The target was a PilZ domain-containing protein from Cystobacterineae.

Target sequence: MSSSSSQGRDKRVYPRIQVALTAHCRIGNRFIRDAVADLSEGGLYLRTREPAREGTAVRVALALPFADGPRYCTLVGSVARVDRDSRGLTKGLGVSFETIETEVPDREALKGFLAKAG

Starting nanobody, numbered sequentially along the chain: QVQLQESGGGLVQAGGSLRLSCAASGRTDSINIMGWFRQAPGKEREFVAAIILIPGSTNYADSVKGRFTISRDNAKNTVYLQMNSLKPEDTAVYYCAAAIVIGHLYEFKYWGQGTQVTVSS

Folding the sequences together gives this model.
Amino acid sequence: MSSSSSQGRDKRVYPRIQVALTAHCRIGNRFIRDAVADLSEGGLYLRTREPAREGTAVRVALALPFADGPRYCTLVGSVARVDRDSRGLTKGLGVSFETIETEVPDREALKGFLAKAG
Amino acid sequence: QVQLQESGGGLVQAGGSLRLSCAASGRTDSINIMGWFRQAPGKEREFVAAIILIPGSTNYADSVKGRFTISRDNAKNTVYLQMNSLKPEDTAVYYCAAAIVIGHLYEFKYWGQGTQVTVSS
Repeated sequence: MSSSSSQGRDKRVYPRIQVALTAHCRIGNRFIRDAVADLSEGGLYLRTREPAREGTAVRVALALPFADGPRYCTLVGSVARVDRDSRGLTKGLGVSFETIETEVPDREALKGFLAKAG
Repeated sequence: QVQLQESGGGLVQAGGSLRLSCAASGRTDSINIMGWFRQAPGKEREFVAAIILIPGSTNYADSVKGRFTISRDNAKNTVYLQMNSLKPEDTAVYYCAAAIVIGHLYEFKYWGQGTQVTVSS
């Protein structure tokens, strides 16, 4: 976010960056493969057609790209928001992370990735 | 076209440990999730643990977190379930399973014959 005067437009606690990362996820009792479209310290947006309700547990496995190779991590959280298309079908899920459920090395990899990208 | 063979089950006292193995053979190139389910007498089959082979993410049912560890052979064709601090309620037939992706959804299509784990008090 460069020089923005858009007060009140961005209510997220954590800045988000745009990404295009393939993720393997557990949502409730189902496993899926879909893309992460944005990522921050506090959450991510999963571009998926998989239906889910707010509060559903989510684990997202992905490879964070670094100059010396990918760092594999699992990000743990829950569905905070369900985006739907004009037909009412799921088109994406906002996931809010739960810090105590994500292992320390995975949280540190995320921080390192975001600091490099940011 | 995928064959799964479990091993390592048996009788163990409460508080003890067992290590289950599952070897996959056949057309394994499409397999990216392998896991374990269990079925106790009179109960429905339940999820225990799974590993997403690439990038290597593990998932556990709440009832086994901290006691069970799923891992894999570097050769990618074998997964293990290390079961520590076993309780009588862990008594069940344990099934290895493998999932293929159909569209965006993984389905567990391949199943082993099961291995009995009995935990005596």

All structures and binding outcomes described here were predicted by computer, and none was measured.

The first round changed two residues in the binder's CDR3, valine 101 to aspartate and leucine 105 to methionine. Val101 had packed on the target's Arg33, and Leu105 on its Arg30. Introduced into this binder, the pair was a large setback for predicted binding. The variant had no reliable placement on the target. An aspartate might have been expected to pair with Arg33, but nonpolar contact may have mattered more there. Neither mutation could be blamed individually.

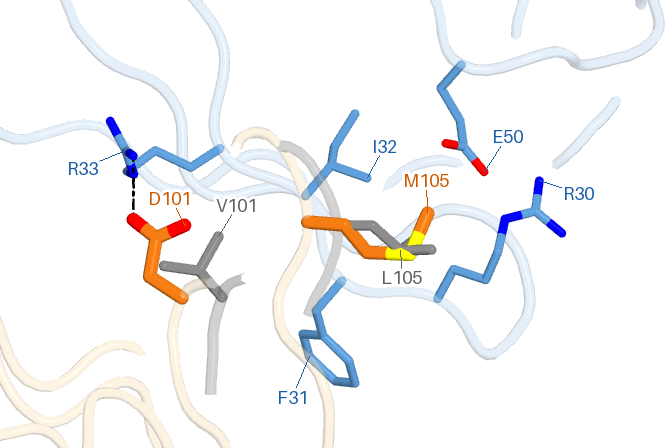
Valine 101 to aspartate and leucine 105 to methionine near target Arg30, Arg33 and Glu50, with old side chains gray, new ones orange and target residues blue. Dashes in these pictures mark polar contacts in a single prediction; the text goes by what most predictions agree on, which may be fewer bonds.

The next round took serine 57 to arginine in CDR2 and tyrosine 106 to glutamine in CDR3. Ser57 had hydrogen-bonded to target Thr74. Tyr106 had hydrogen-bonded to target His24, paired backbones with Phe31 and lain against Phe31, Ile32 and Arg33. The mutations probably left the binder holding the target far less tightly. No dependable complex emerged. Glutamine lacks tyrosine's broad ring and arginine is much bulkier than serine, so either could have spoiled the fit.

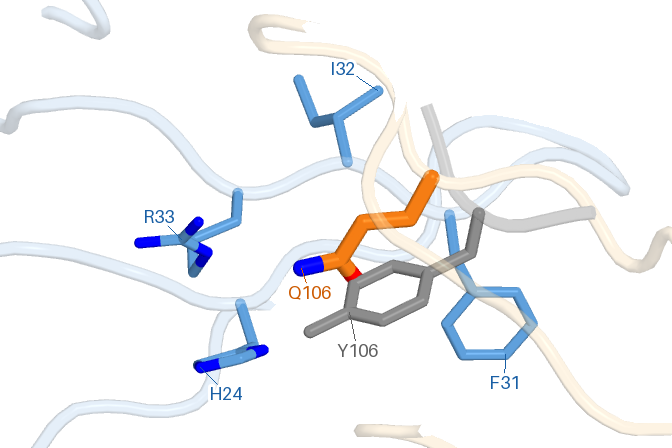
Tyrosine 106 to glutamine beside target His24, Phe31, Ile32 and Arg33.

Two CDR2 mutations followed, isoleucine 52 to phenylalanine and threonine 58 to proline. Ile52 had rested on target His24 and Phe31, while the backbone of Thr58 had hydrogen-bonded to target Arg59. Where both were made, predicted affinity climbed, and this became the working design. Phe52 kept the old contacts and also reached target Cys25, and Pro58 preserved the backbone bond. The larger ring may have covered the target's strands better, and proline may have stiffened the binder locally, but their contributions were not separated.

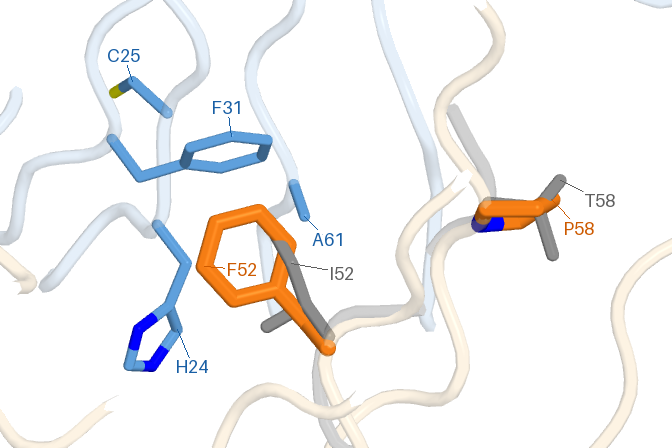
Isoleucine 52 to phenylalanine and threonine 58 to proline with target His24, Cys25, Phe31 and Ala61.

In CDR3, tyrosine 106 to asparagine was combined with phenylalanine 108 to tyrosine. Both original rings had touched target Phe31, and Tyr106 had also bonded to His24. The binder bearing these mutations was predicted to engage the target far less tightly than the working design. Its position on the target was uncertain. Shrinking residue 106 plausibly removed important packing, although the added hydroxyl at 108 could also have been unwelcome.

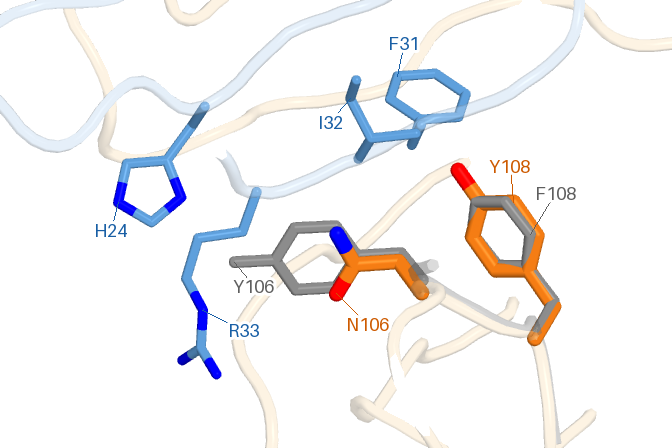
Tyrosine 106 to asparagine and phenylalanine 108 to tyrosine, overlaid on the earlier design's pose, with target His24, Phe31, Ile32 and Arg33.

Another round changed phenylalanine 52 to methionine and returned proline 58 to threonine. Phe52 had covered target His24, Cys25 and Phe31, and Pro58 had made the backbone bond to Arg59. As for predicted binding, this variant held the target much more loosely. The new residues touched the same partners, so the contacts did not explain the drop. A flexible methionine may have fitted less snugly than a flat ring, or the proline may have been missed.

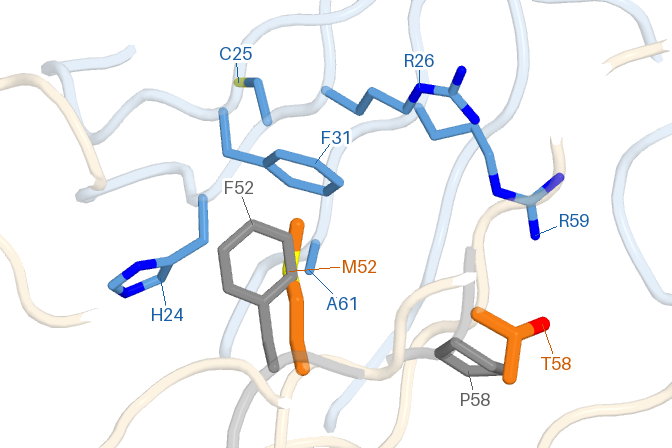
Phenylalanine 52 to methionine and proline 58 to threonine with target His24, Cys25, Arg26, Phe31, Arg59 and Ala61.

Phenylalanine 52 to leucine came next, together with asparagine 59 to arginine. Alongside the Phe52 contacts, the binder's Asn59 had packed on target Arg26 and Phe31 and hydrogen-bonded to target Arg59. Introducing the pair was a severe setback for modelled binding. The complex could not be modelled with confidence. The new arginine would have brought positive charge near those target arginines, and leucine removed the ring at 52, so both were plausible causes.

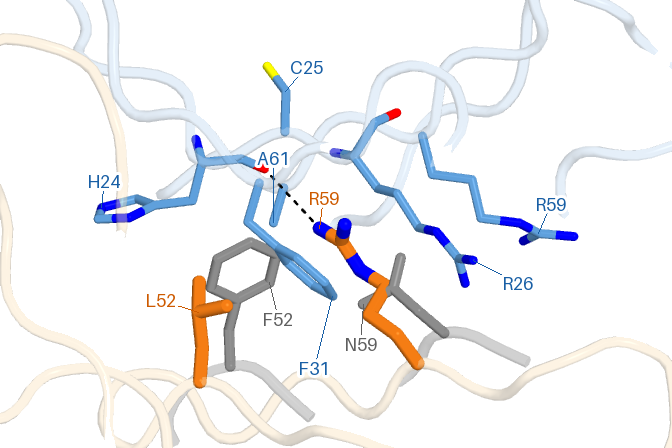
Phenylalanine 52 to leucine and asparagine 59 to arginine with target His24, Cys25, Arg26, Phe31, Arg59 and Ala61.

The following round made tyrosine 106 to aspartate and phenylalanine 108 to leucine, replacing the CDR3 rings that had lain on target Phe31. These mutations probably left the binder attached far more weakly. No trustworthy binding position was found. A short, charged aspartate seemed a poor cover for the target's Phe31 and Ile32, while the effect of leucine alone remained unknown.

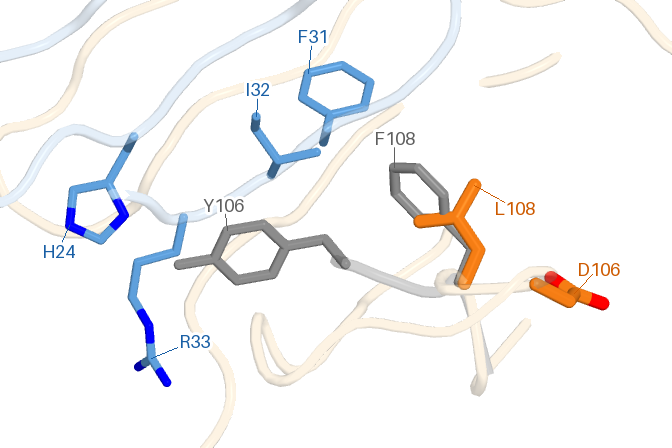
Tyrosine 106 to aspartate and phenylalanine 108 to leucine, overlaid on the earlier design's pose, with target His24, Phe31, Ile32 and Arg33.

Proline 55 to phenylalanine in CDR2 was then paired with histidine 104 to arginine in CDR3. Pro55 had touched target Ala61 and Tyr72. His104 had packed on target Ile32 and Asp34, paired backbones with Arg33 and hydrogen-bonded to Glu50. With both mutations, computed affinity rose, and they entered the working design. Phe55 spread onto target His24, Leu62 and Ala63 as well. Arg104 kept the backbone pairing, formed salt bridges with Asp34 and Glu50 and hydrogen-bonded to Thr48, although it sat near the target's like-charged Arg30.

Elsewhere, the binder's Ile54 and Ser57 gained packing on target Tyr72 and Thr74 respectively, and its Gly103 made a backbone bond to Arg33. Its Asn59 lost the bond to target Arg59, and Leu105 left Arg30. Wider nonpolar cover and matched charges could each have contributed to the gain.

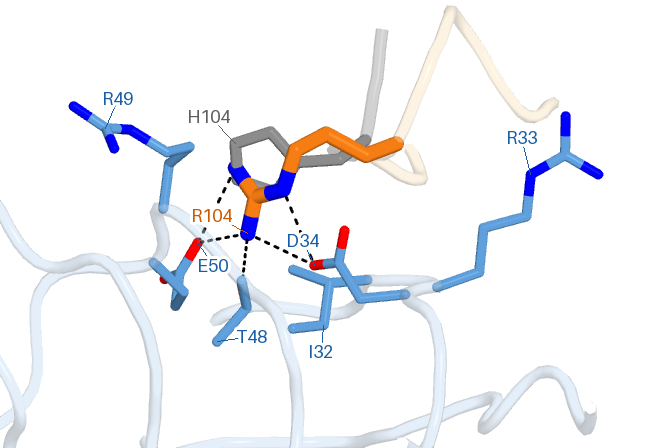
Histidine 104 to arginine with target Ile32, Arg33, Asp34, Thr48, Arg49 and Glu50.

Tyrosine 106 to threonine was tried alone, at the residue that bonded to target His24 and lay along Phe31 to Arg33. The binder bearing it was expected to engage the target much less tightly than the working design. It had no convincing placement. This time the loss belonged to position 106, and it suggested that a small side chain could not replace the ring, even one with a hydroxyl.

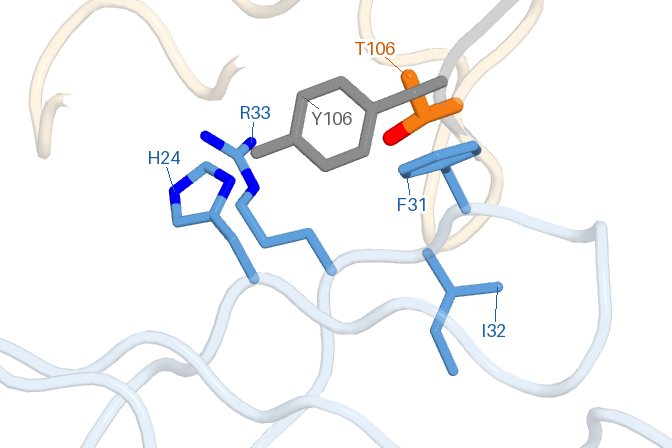
Tyrosine 106 to threonine beside target His24, Phe31, Ile32 and Arg33.

Tyrosine 106 to arginine, also alone, replaced the same ring against target His24 and Phe31. Here the prediction was for far looser binding. Again the complex was unresolved. Length evidently did not substitute for an aromatic shape, and the target's nearby Arg30 and Arg33 may have repelled the added charge.

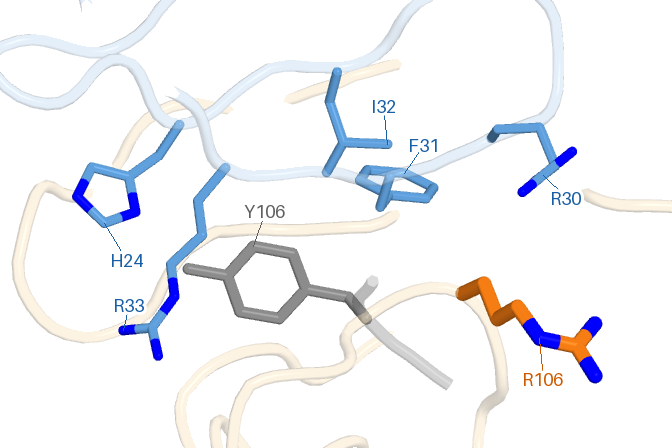
Tyrosine 106 to arginine, overlaid on the earlier design's pose, with target His24, Arg30, Phe31, Ile32 and Arg33.

The next mutation was valine 101 to tyrosine, at the CDR3 residue resting on target Arg33. Introduced into the working design, it was a setback for predicted binding. Tyr101 still touched Arg33, but the binder's Gly103 and Arg104 lost their backbone bonds to that residue, and Arg104 stopped packing on target Asp34. The bulky ring may have nudged the loop away from the target's strand.

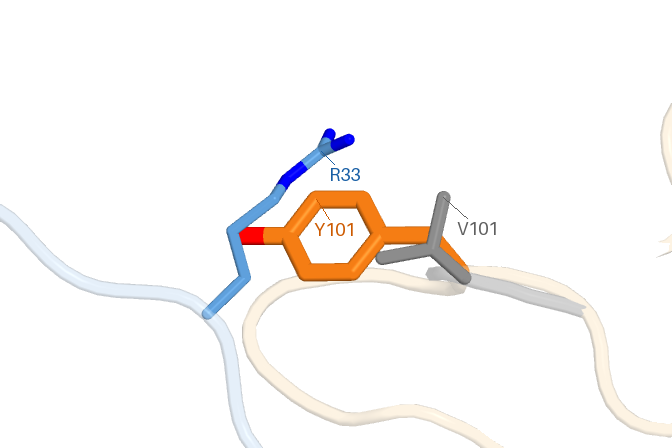
Valine 101 to tyrosine beside target Arg33.

Phenylalanine 55 to leucine was combined with tyrosine 106 to histidine. Phe55 had covered target His24, Ala61, Leu62, Ala63 and Tyr72, and Tyr106 had its contacts with His24 and Phe31 to Arg33. The pair probably left the binder holding the target less tightly. Leu55 no longer reached Leu62, and His106 lost Arg33 but kept the hydrogen bonds and other packing. The binder's Arg104 gained target Arg49 but lost Thr48, Leu105 regained Arg30, and Ile54 and Ser57 lost their packing. Both new side chains were smaller, which may have thinned the interface. Histidine was the only replacement at 106 to retain a well-defined complex, hinting that a ring mattered.

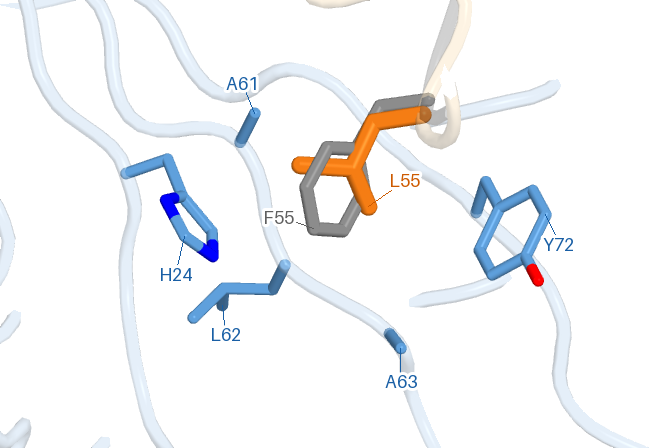
Phenylalanine 55 to leucine with target His24, Ala61, Leu62, Ala63 and Tyr72.

In CDR1, isoleucine 33 to leucine altered a residue that had packed on target Phe31. Where it was made, predicted affinity climbed, and the mutation was carried into the working design. Leu33 touched the same ring, and the binder's Arg104 lost its hydrogen bond to target Thr48, so the contacts offered no explanation. Leucine's different branching may simply have suited the space better.

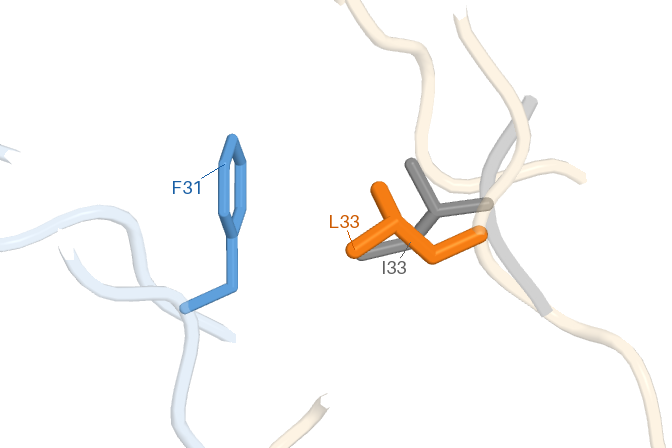
Isoleucine 33 to leucine beside target Phe31.

Asparagine 32 to leucine in CDR1 was paired with asparagine 59 to tryptophan in CDR2. Asn32 had only grazed target His24, while Asn59 had lain against Arg26 and Phe31. The binder bearing both was predicted to engage the target far less tightly than the working design. Leu32 remained marginal. Trp59 added packing on target Arg59, but the binder's neighboring Tyr60 lost its backbone bond to Arg26. Crowding by tryptophan was a plausible cause, though it was not isolated.

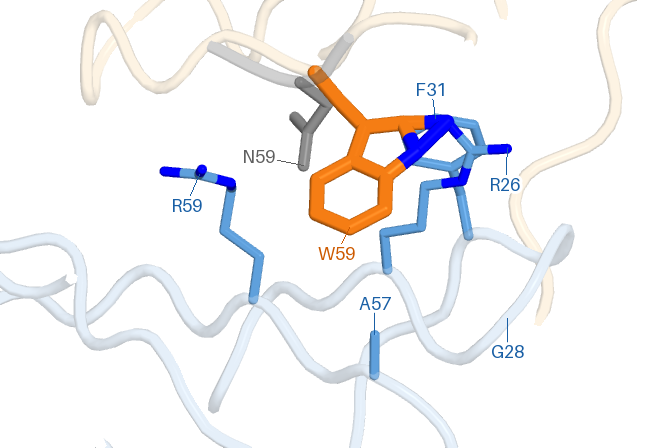
Asparagine 59 to tryptophan with target Arg26, Gly28, Phe31, Ala57 and Arg59.

Phenylalanine 55 to aspartate changed only the ring spanning target His24, Ala61 to Ala63 and Tyr72. This variant's modelled binding was much looser. Asp55 touched just Tyr72. The binder's Arg104 no longer sat close to target Arg30, but any relief was evidently outweighed. A small, charged residue probably left this largely nonpolar patch uncovered.

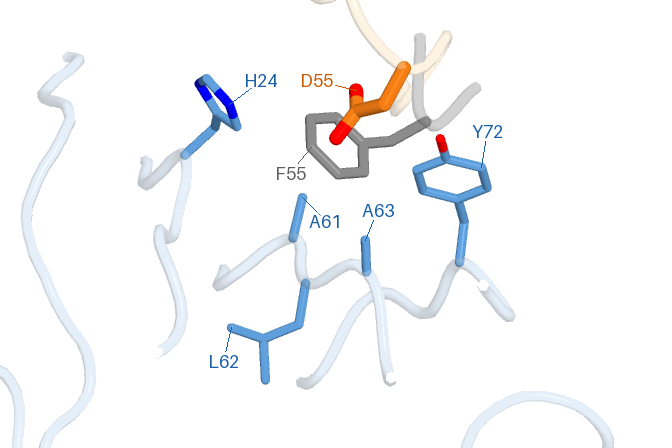
Phenylalanine 55 to aspartate with target His24, Ala61, Leu62, Ala63 and Tyr72.

Phenylalanine 52 to arginine was then tried with isoleucine 54 to valine. Phe52 had packed on target His24, Cys25 and Phe31, and Ile54 on Tyr72. Introduced together, they were a large setback for predicted binding. Val54 still met Tyr72, whereas Arg52 kept only His24. Losing aromatic packing at 52 seemed the likelier cause, although valine was never tested alone.

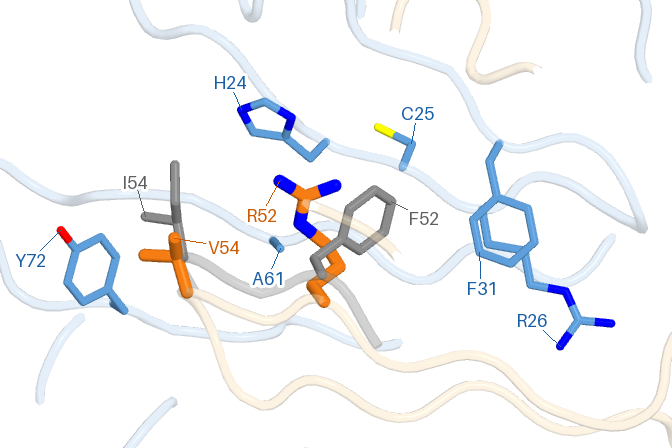
Phenylalanine 52 to arginine and isoleucine 54 to valine with target His24, Cys25, Arg26, Phe31, Ala61 and Tyr72.

The best design overall carried Leu33, Phe52, Phe55, Pro58 and Arg104. Its interface was modelled with confidence, and it was predicted to bind far better than the starting nanobody.

Final sequence: QVQLQESGGGLVQAGGSLRLSCAASGRTDSINLMGWFRQAPGKEREFVAAIFLIFGSPNYADSVKGRFTISRDNAKNTVYLQMNSLKPEDTAVYYCAAAIVIGRLYEFKYWGQGTQVTVSS

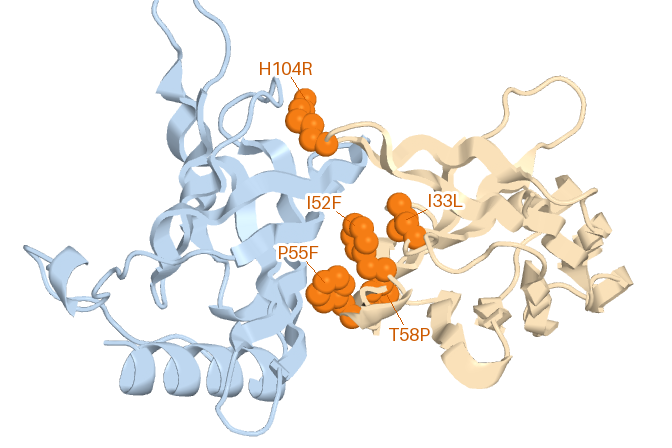
The final complex, with the target pale blue, the binder pale orange and side chains that differ from the start as orange spheres.

The predictions favored enclosing target Phe31 with largely nonpolar side chains: the binder's Leu33, Phe47, Ala50, Phe52, Tyr106 and Phe108. Tyr106 supplied both a ring and a hydrogen bond to target His24, and every variant replacing it fared worse. Variants that gave up Phe52 also lost ground, though always alongside another mutation. The target patch from Ala61 to Ala63, with Tyr72, favored a large hydrophobic residue at binder position 55, while target Asp34 and Glu50 suited arginine at 104.

The favored design also kept backbone hydrogen bonds from binder Pro58, Tyr60, Arg104 and Tyr106 to target Arg59, Arg26, Arg33 and Phe31 respectively, along with the bond from Ser57 to target Thr74. The predictions argued against small or charged replacements for the rings at 55 and 106, and against extra bulk at 101. Less certainly, they discouraged charge at 52 and large side chains at 59, where a modest asparagine sat beside the backbone bonds.